The starting design is a 114-residue nanobody that lies against a mostly helical patch of bacterial 6-carboxy-5,6,7,8-tetrahydropterin synthase, using all three CDRs and part of its framework. Every structure and outcome here is computed, and none has been measured.

Target sequence: MYRLGMRRKFSARHHLIGGDWGDENVEHSHNYQLELILEKKELDQHGFLVDIVEVEHHLDEVTAVFQGQYLNTLAAFEGINPSIERLANVIHDIFTKRLESFQLEALTVTIWEDDIAWTSYRATL

Starting nanobody: QVQLQESGGGLVQAGGSLRLSCAASGSTISDDLAGWYRQAPGKQREFVAISLKNILILAGSVKGRFTISRDNAKNTVYLQMNSLEPEDTAVYYCNVDSRSGSYWGQGTQVTVSA

In silico complex, binder last:
Amino acid sequence: MYRLGMRRKFSARHHLIGGDWGDENVEHSHNYQLELILEKKELDQHGFLVDIVEVEHHLDEVTAVFQGQYLNTLAAFEGINPSIERLANVIHDIFTKRLESFQLEALTVTIWEDDIAWTSYRATL
Amino acid sequence: QVQLQESGGGLVQAGGSLRLSCAASGSTISDDLAGWYRQAPGKQREFVAISLKNILILAGSVKGRFTISRDNAKNTVYLQMNSLEPEDTAVYYCNVDSRSGSYWGQGTQVTVSA
């Protein structure tokens, strides 16, 4: 299958609950990196997987949704830690719908919380 | 395929409330990503709220004042706007992203007077 990857950054705030995490128990900010990978079996008539400009618009719109949010206050994270694993799943659900007309074979969302640690959520569509 | 009709806009004084409705026809939207966006004169269209399953997200500028909700029996998405401010003045658009494409309503004007 062909794969196309694209990246954007956004900032959001959170705190950890359900333990003694020190400074993580207080509201703090992260600079997240979001990577989106689109998979298709076939290219279009021009040899492209998708229109990159269209995907860039979707990336910009979705990152704008999360930019500056306090993740703990979102309904999807009510009473639970907004881990990068859960954030990746939420973002994946949103992109699944935004890109549904593209008829992708699979979609992958990867989130870095820092330069070292990342998580990825992939599902076939 | 999907047609969206916004309603509920109008003129209101600061501190007032309005409820916008986005009625969908042509297809059921209960499983689709629905949202509200707004555009003030001379500005770019901006995100206000989205709804998908248990994912409900509002822009920071309206959080605590606005609520997005659905009535799936009526195939309708709502934006409840409370504590309105003059800065909320804009044309409000409903958007639905589905398998068949991205759909937009015609917009409804909201004007908040001081």

Numbering is sequential along each chain, with no antibody scheme. The binder's F47, I50, I55 and I57 cover a hydrophobic surface made of target V65, F66, L74, V90 and I94. Binder L33, Y37 and D97 gather around target R98, while the backbones of binder D31, L58 and R99 hydrogen-bond to target K97, Q69 and E100, respectively. Each variant is built on the running best and compared with it.

K53R+L58Y changes a CDR2 lysine with no consistent partner and the leucine whose backbone bonds to target Q69. The variant is predicted to bind better, and both substitutions are carried forward. R53 forms a salt bridge with target D93, while Y58 keeps the backbone bond. The new charge pair is the likelier contributor, though neither substitution is tested alone.

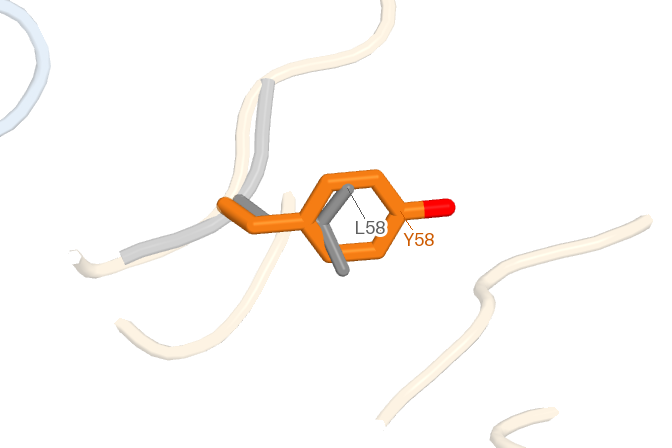
L58Y, with the old side chain gray and the new one orange; target residues, blue in the close-ups, are too distant to appear here. The close-ups each come from a single predicted structure, whose polar contacts are dashed; the text counts only contacts that most of the models share.

S98N+R99P alters a CDR3 serine that grazes target E100 and S101, and the arginine that rests against and hydrogen-bonds to E100. It scores below the running best. N98 stays peripheral, and P99 still touches E100 but loses the backbone bond, plausibly because proline has no amide hydrogen and restricts the loop.

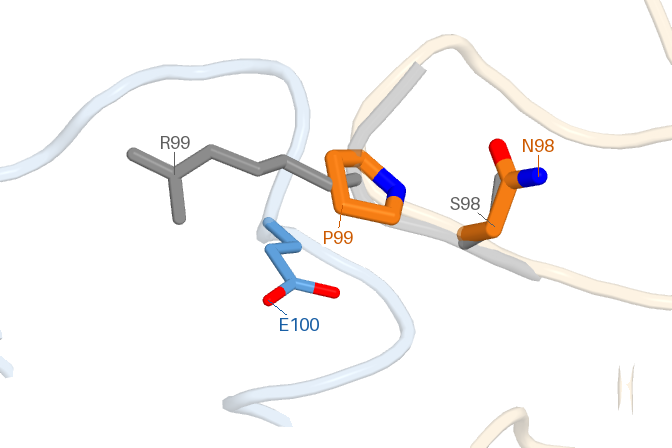
S98N and R99P beside target E100.

L33S+I57Y replaces the leucine lying against target K97 and R98 and the isoleucine on target V65, F66 and L74. This is expected to be a much weaker binder, and it cannot be placed reliably on the target. Serine may supply too little nonpolar surface, or tyrosine too much bulk.

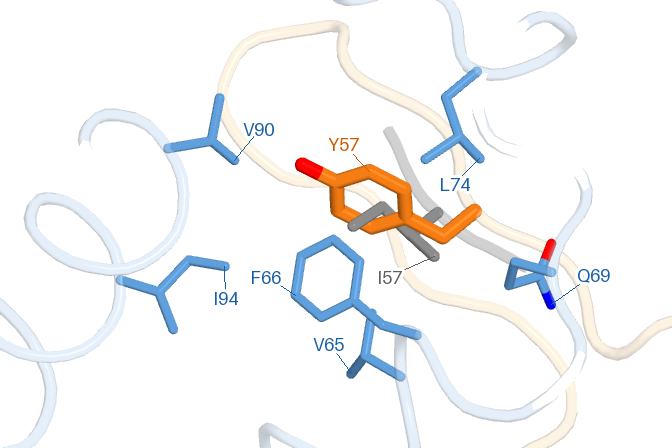
I57Y among target V65, F66, Q69, L74, V90 and I94.

L33D+L52K puts charges in place of that same L33 and of L52, which leans on target D93 and K97. The pair is predicted to be strongly deleterious, leaving no dependable binding geometry. Opposite charges are available nearby, but the leucines probably serve by covering the hydrocarbon parts of those target side chains.

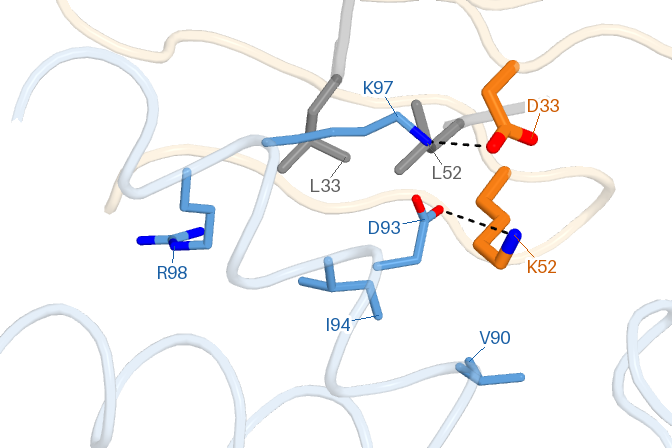
L33D and L52K with target V90, D93, I94, K97 and R98.

In L56E+R99Y, the outgoing leucine brushes target L74 and A75, and the arginine contacts target E100. The variant scores far below the running best. Y99 preserves both the packing and the backbone bond, and E56 still skims L74, so the contacts do not explain the drop.

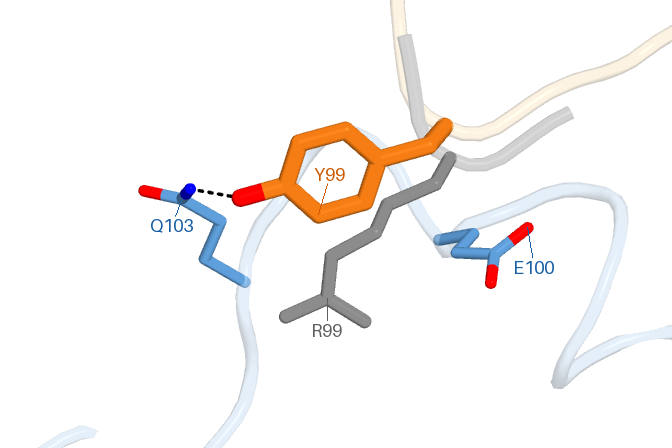
R99Y near target E100 and Q103.

D31S+Y58N changes two residues that hydrogen-bond through their backbones, to target K97 and Q69 respectively. It is predicted to bind much worse, and its placement is uncertain. These side chains may help shape their loops even though the main chain makes the bonds.

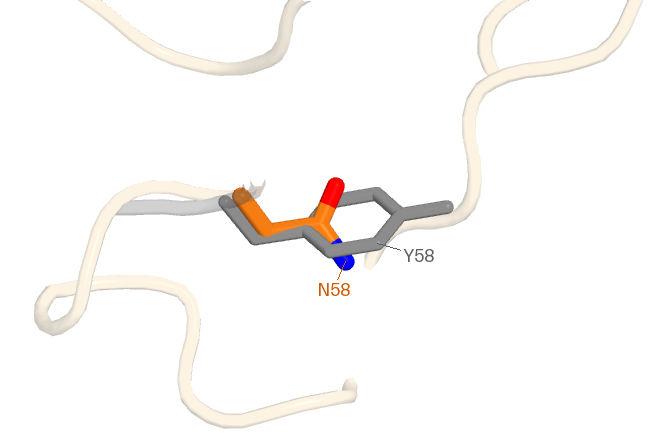
Y58N overlaid on the earlier design's pose, with no target residue close enough to draw.

D31M+S100Q swaps the aspartate bonded to target K97 and a serine lightly touching target S101. A far weaker binder is expected. M31 has no persistent contact, while Q100 remains marginal. Binder L52 gains target I94, and binder D32 no longer sits by the like-charged target E100, but these apparent gains may not offset the lost backbone bond.

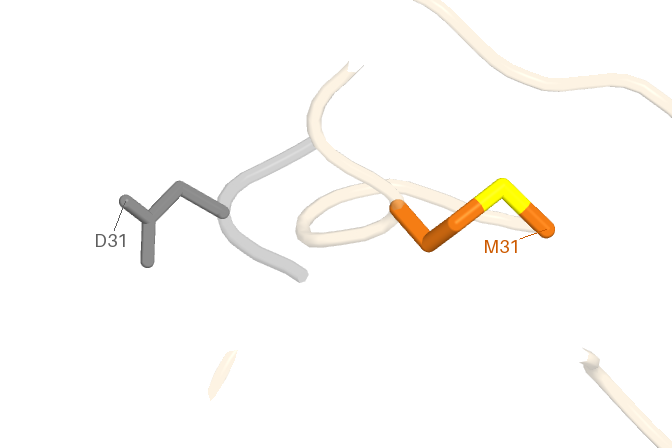
D31M, with the earlier binder laid onto the new pose and no target residue in drawing range.

D97M+G101A replaces the aspartate against target R98 and a glycine just reaching target S101. The result scores far below the running best, with no trustworthy pose. Glycine allows backbone angles that other residues disfavor, so CDR3 may be distorted, although the methionine could also be responsible.

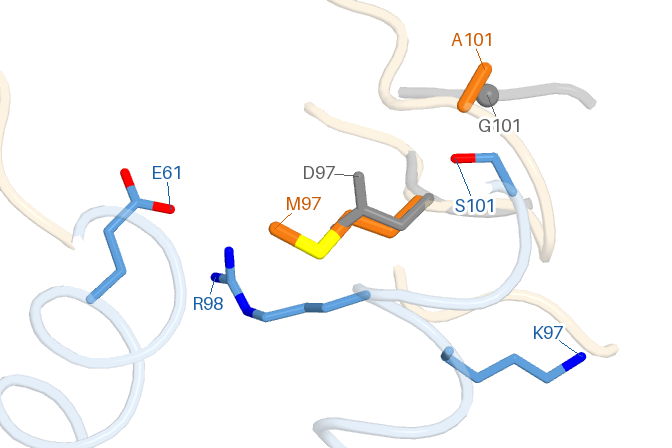
D97M and G101A on the earlier design's pose, with target E61, K97, R98 and S101.

L33D+I50F changes the leucine on target K97 and R98 and an isoleucine that, in the running best, contacts target V65. It is predicted to bind far worse. The new contacts look attractive: binder D33 and D32 form salt bridges with R98 and K97 respectively, and F50 reaches target I94. However, binder Y37 loses its hydrogen bond to R98, binder R45 its salt bridge with target E61, and binder L52 its packing against target D93. The disrupted interactions may be worth more than the new ones.

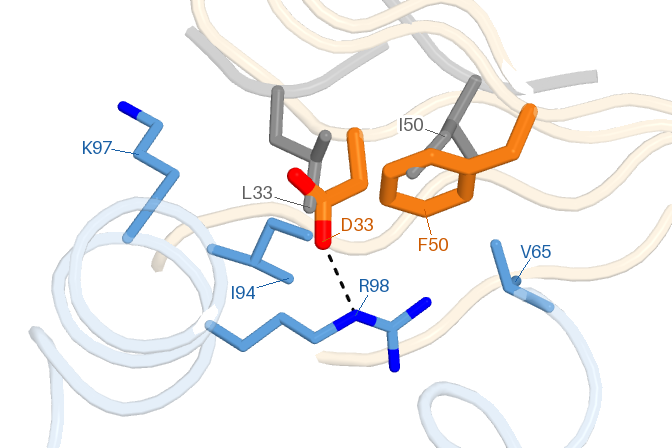
L33D and I50F with target V65, I94, K97 and R98.

I57T+Y58Q puts polar residues in place of the isoleucine on target V65, F66 and L74 and the tyrosine bonded to target Q69. The predicted effect is strongly deleterious, and no clear complex emerges. Threonine probably covers the hydrophobic surface poorly, though its effect cannot be separated from the glutamine's.

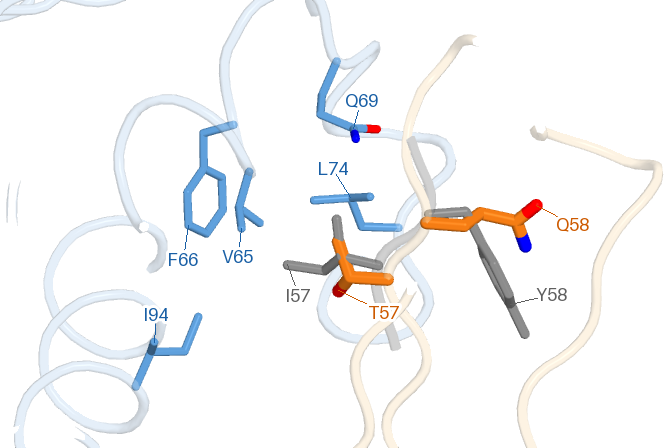
I57T and Y58Q on the earlier design's pose, with target V65, F66, Q69, L74 and I94.

L33M+G101L exchanges the leucine against target K97 and R98 and the glycine near target S101. This variant scores far lower and has no well-defined pose. Methionine is a fairly conservative replacement for leucine, which casts some suspicion on the loss of glycine.

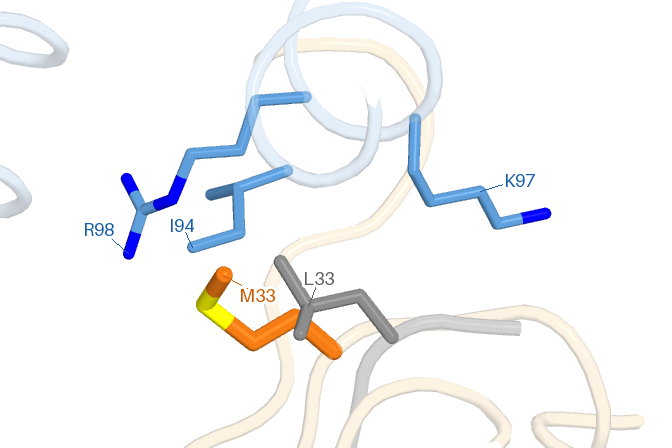
L33M beside target I94, K97 and R98.

I50P+G101S changes the isoleucine on target V65 along with that same glycine. It is expected to be a much weaker binder, and its position on the target is unresolved. Proline could disturb the strand leading into CDR2, and even serine may be unwelcome at binder position 101.

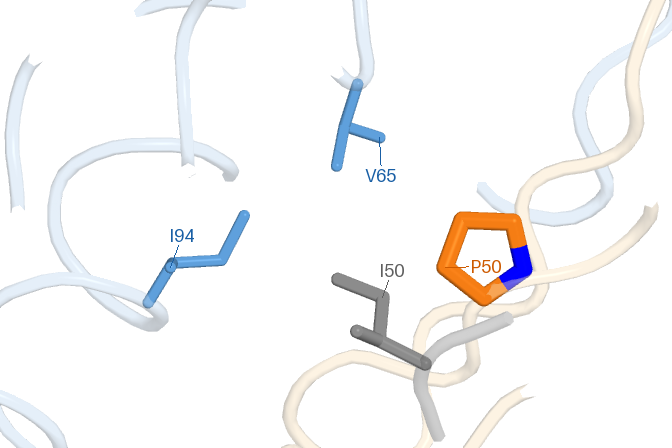
I50P with target V65 and I94.

D97S+S98N replaces the aspartate against target R98 and the serine bordering target E100 and S101. The pair is predicted to be beneficial and joins K53R+L58Y in the running best. Both new residues touch the target only lightly, S97 at K97 and R98, and N98 at K97, E100 and S101. Binder D32 is no longer close to target E100, which may ease repulsion, but the direct contacts offer little explanation.

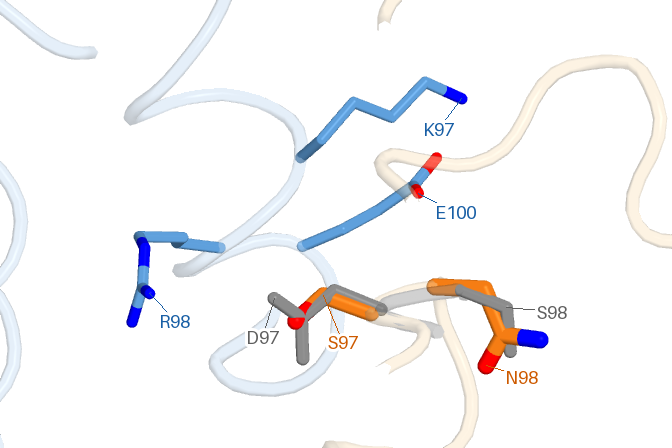
D97S and S98N with target K97, R98 and E100.

S97L+S102E changes the new serine, which skims target K97 and R98, and another that has no regular contact. The variant is predicted to bind better and becomes the running best. L97 lies against R98, and E102 just reaches target H57, H58 and R98. Leucine plausibly covers the arginine's hydrocarbon stem while glutamate adds a complementary charge nearby. The gain comes despite binder L33 losing target K97 and binder D32 returning near target E100.

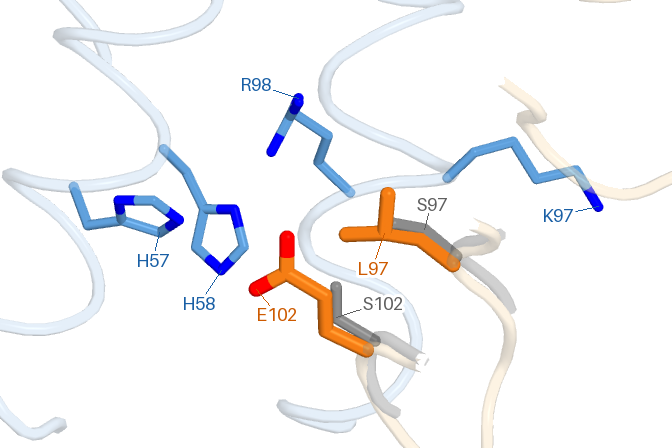
S97L and S102E with target H57, H58, K97 and R98.

L52N+G101L substitutes the leucine on target D93 and K97 and the glycine beside target S101. Predicted binding is far worse, with no reliable pose to inspect. Lost nonpolar packing, a strained CDR3 or both could account for it.

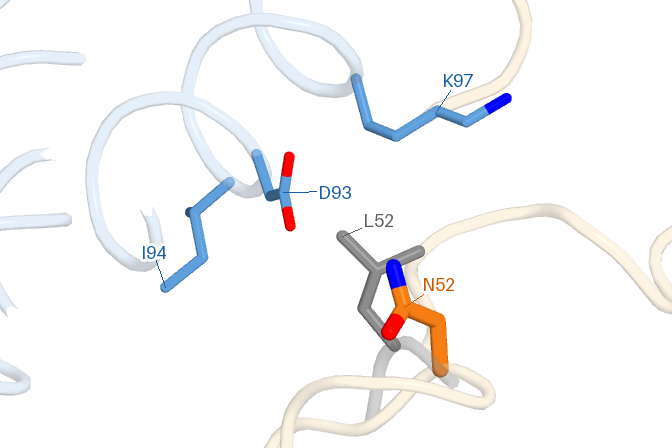
L52N on the earlier design's pose, with target D93, I94 and K97.

L56A+L97Y trims a leucine that grazes target A75 and enlarges the one on target R98. It scores below the running best. A56 still grazes A75, and Y97 contacts target H58 and R98, hydrogen-bonding to the latter. Binder L33 regains target K97, but binder R99 loses its backbone bond to target E100, so fitting the ring may shift CDR3.

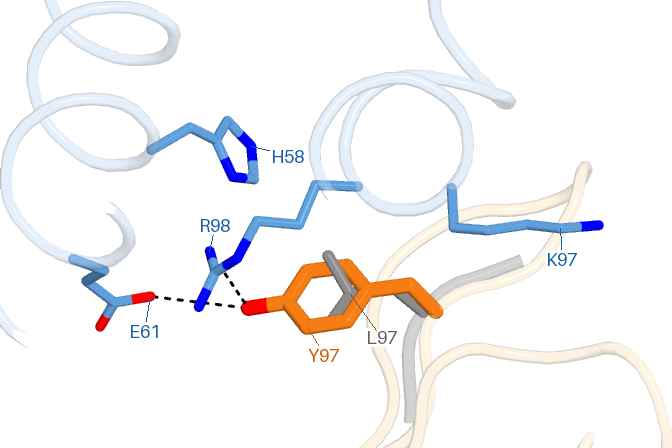
L97Y among target H58, E61, K97 and R98.

N95I+G101F brings hydrophobic side chains to two positions in faint contact with target R98 and S101, respectively. The combination is predicted to be strongly deleterious, and the binding mode is uncertain. This again fits a need for glycine at binder position 101, without clearing N95I.

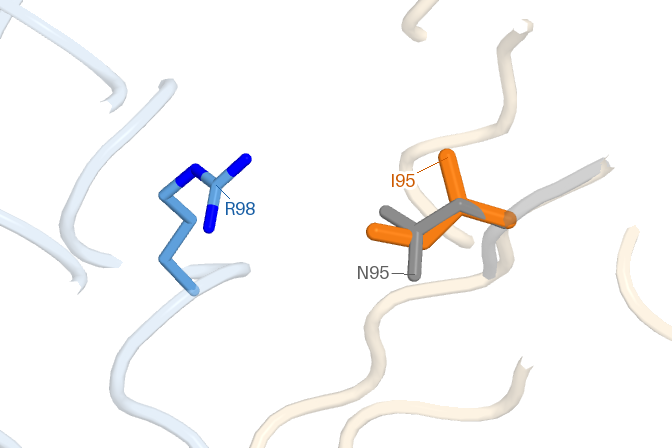
N95I on the earlier design's pose, beside target R98.

L56A+L97V shortens both the leucine near target A75 and the leucine on target R98. A weaker binder is expected. A56 has no lasting contact, V97 still meets R98, and binder E102 gains a salt bridge to that arginine, while binder I57 loses its packing against target Q69. Since L56A also accompanied L97Y, it could underlie both declines.

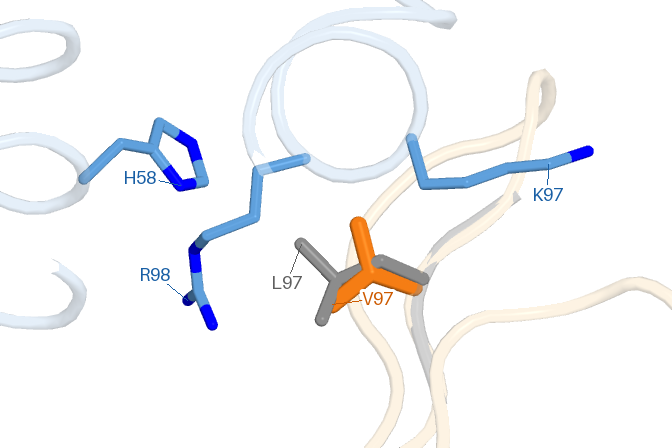
L97V with target H58, K97 and R98.

D31M+S100V replaces the aspartate whose backbone bonds to target K97 and the serine at the edge of target S101. It scores far below the running best and cannot be positioned with confidence. Every variant that replaces D31 fares badly, suggesting that this aspartate supports CDR1, though it is never changed alone.

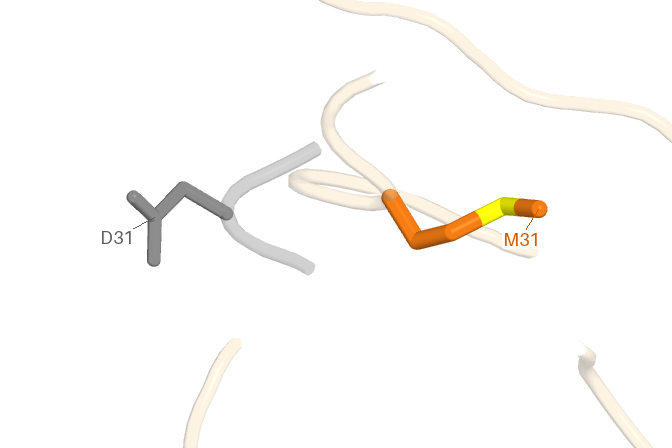
D31M overlaid on the earlier design's pose, with no target residue near enough to show.

The best design overall is K53R+L58Y+D97L+S98N+S102E. It is predicted to bind far better than the starting nanobody, with a confidently modelled interface.

Final sequence: QVQLQESGGGLVQAGGSLRLSCAASGSTISDDLAGWYRQAPGKQREFVAISLRNILIYAGSVKGRFTISRDNAKNTVYLQMNSLEPEDTAVYYCNVLNRSGEYWGQGTQVTVSA

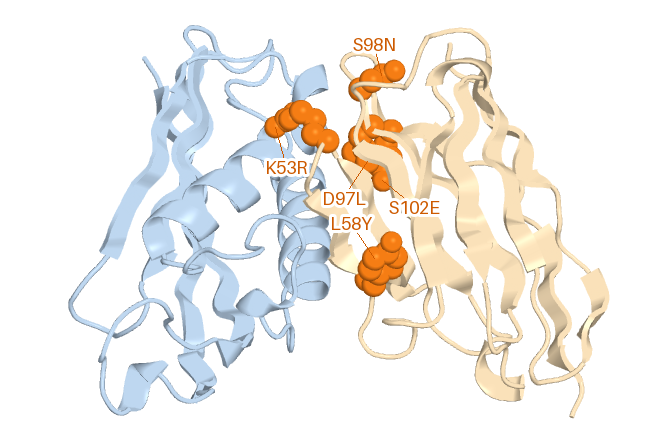
The final complex, with the target pale blue, the binder pale orange and side chains that differ from the start as orange spheres.

For this target, the predictions favor a hydrophobic center with polar anchors around it. Keep binder F47 and the isoleucines at 50, 55 and 57 over target V65, F66, L74, V90 and I94. Leucines at binder positions 33, 52 and 97 appear to suit the stems of target D93, K97 and R98, so a charged target residue does not always call for a charged partner. Added charge is best supported at binder 102, as glutamate near target R98, alongside arginine at 53 to pair with target D93.

The favored interface also retains the framework links from binder Y37 to target R98, R45 to E61, and K63 to Q69 and T73, plus the backbone bonds of binder D31, Y58 and R99. The predictions argue against replacing binder D31 or G101, putting polar residues at 33, 52 or 57, introducing proline at 50 or 99, and shrinking or charging L56. Because all substitutions come in pairs, these preferences are inferences, firmest where the pattern recurs with different partners, as at L33 and G101.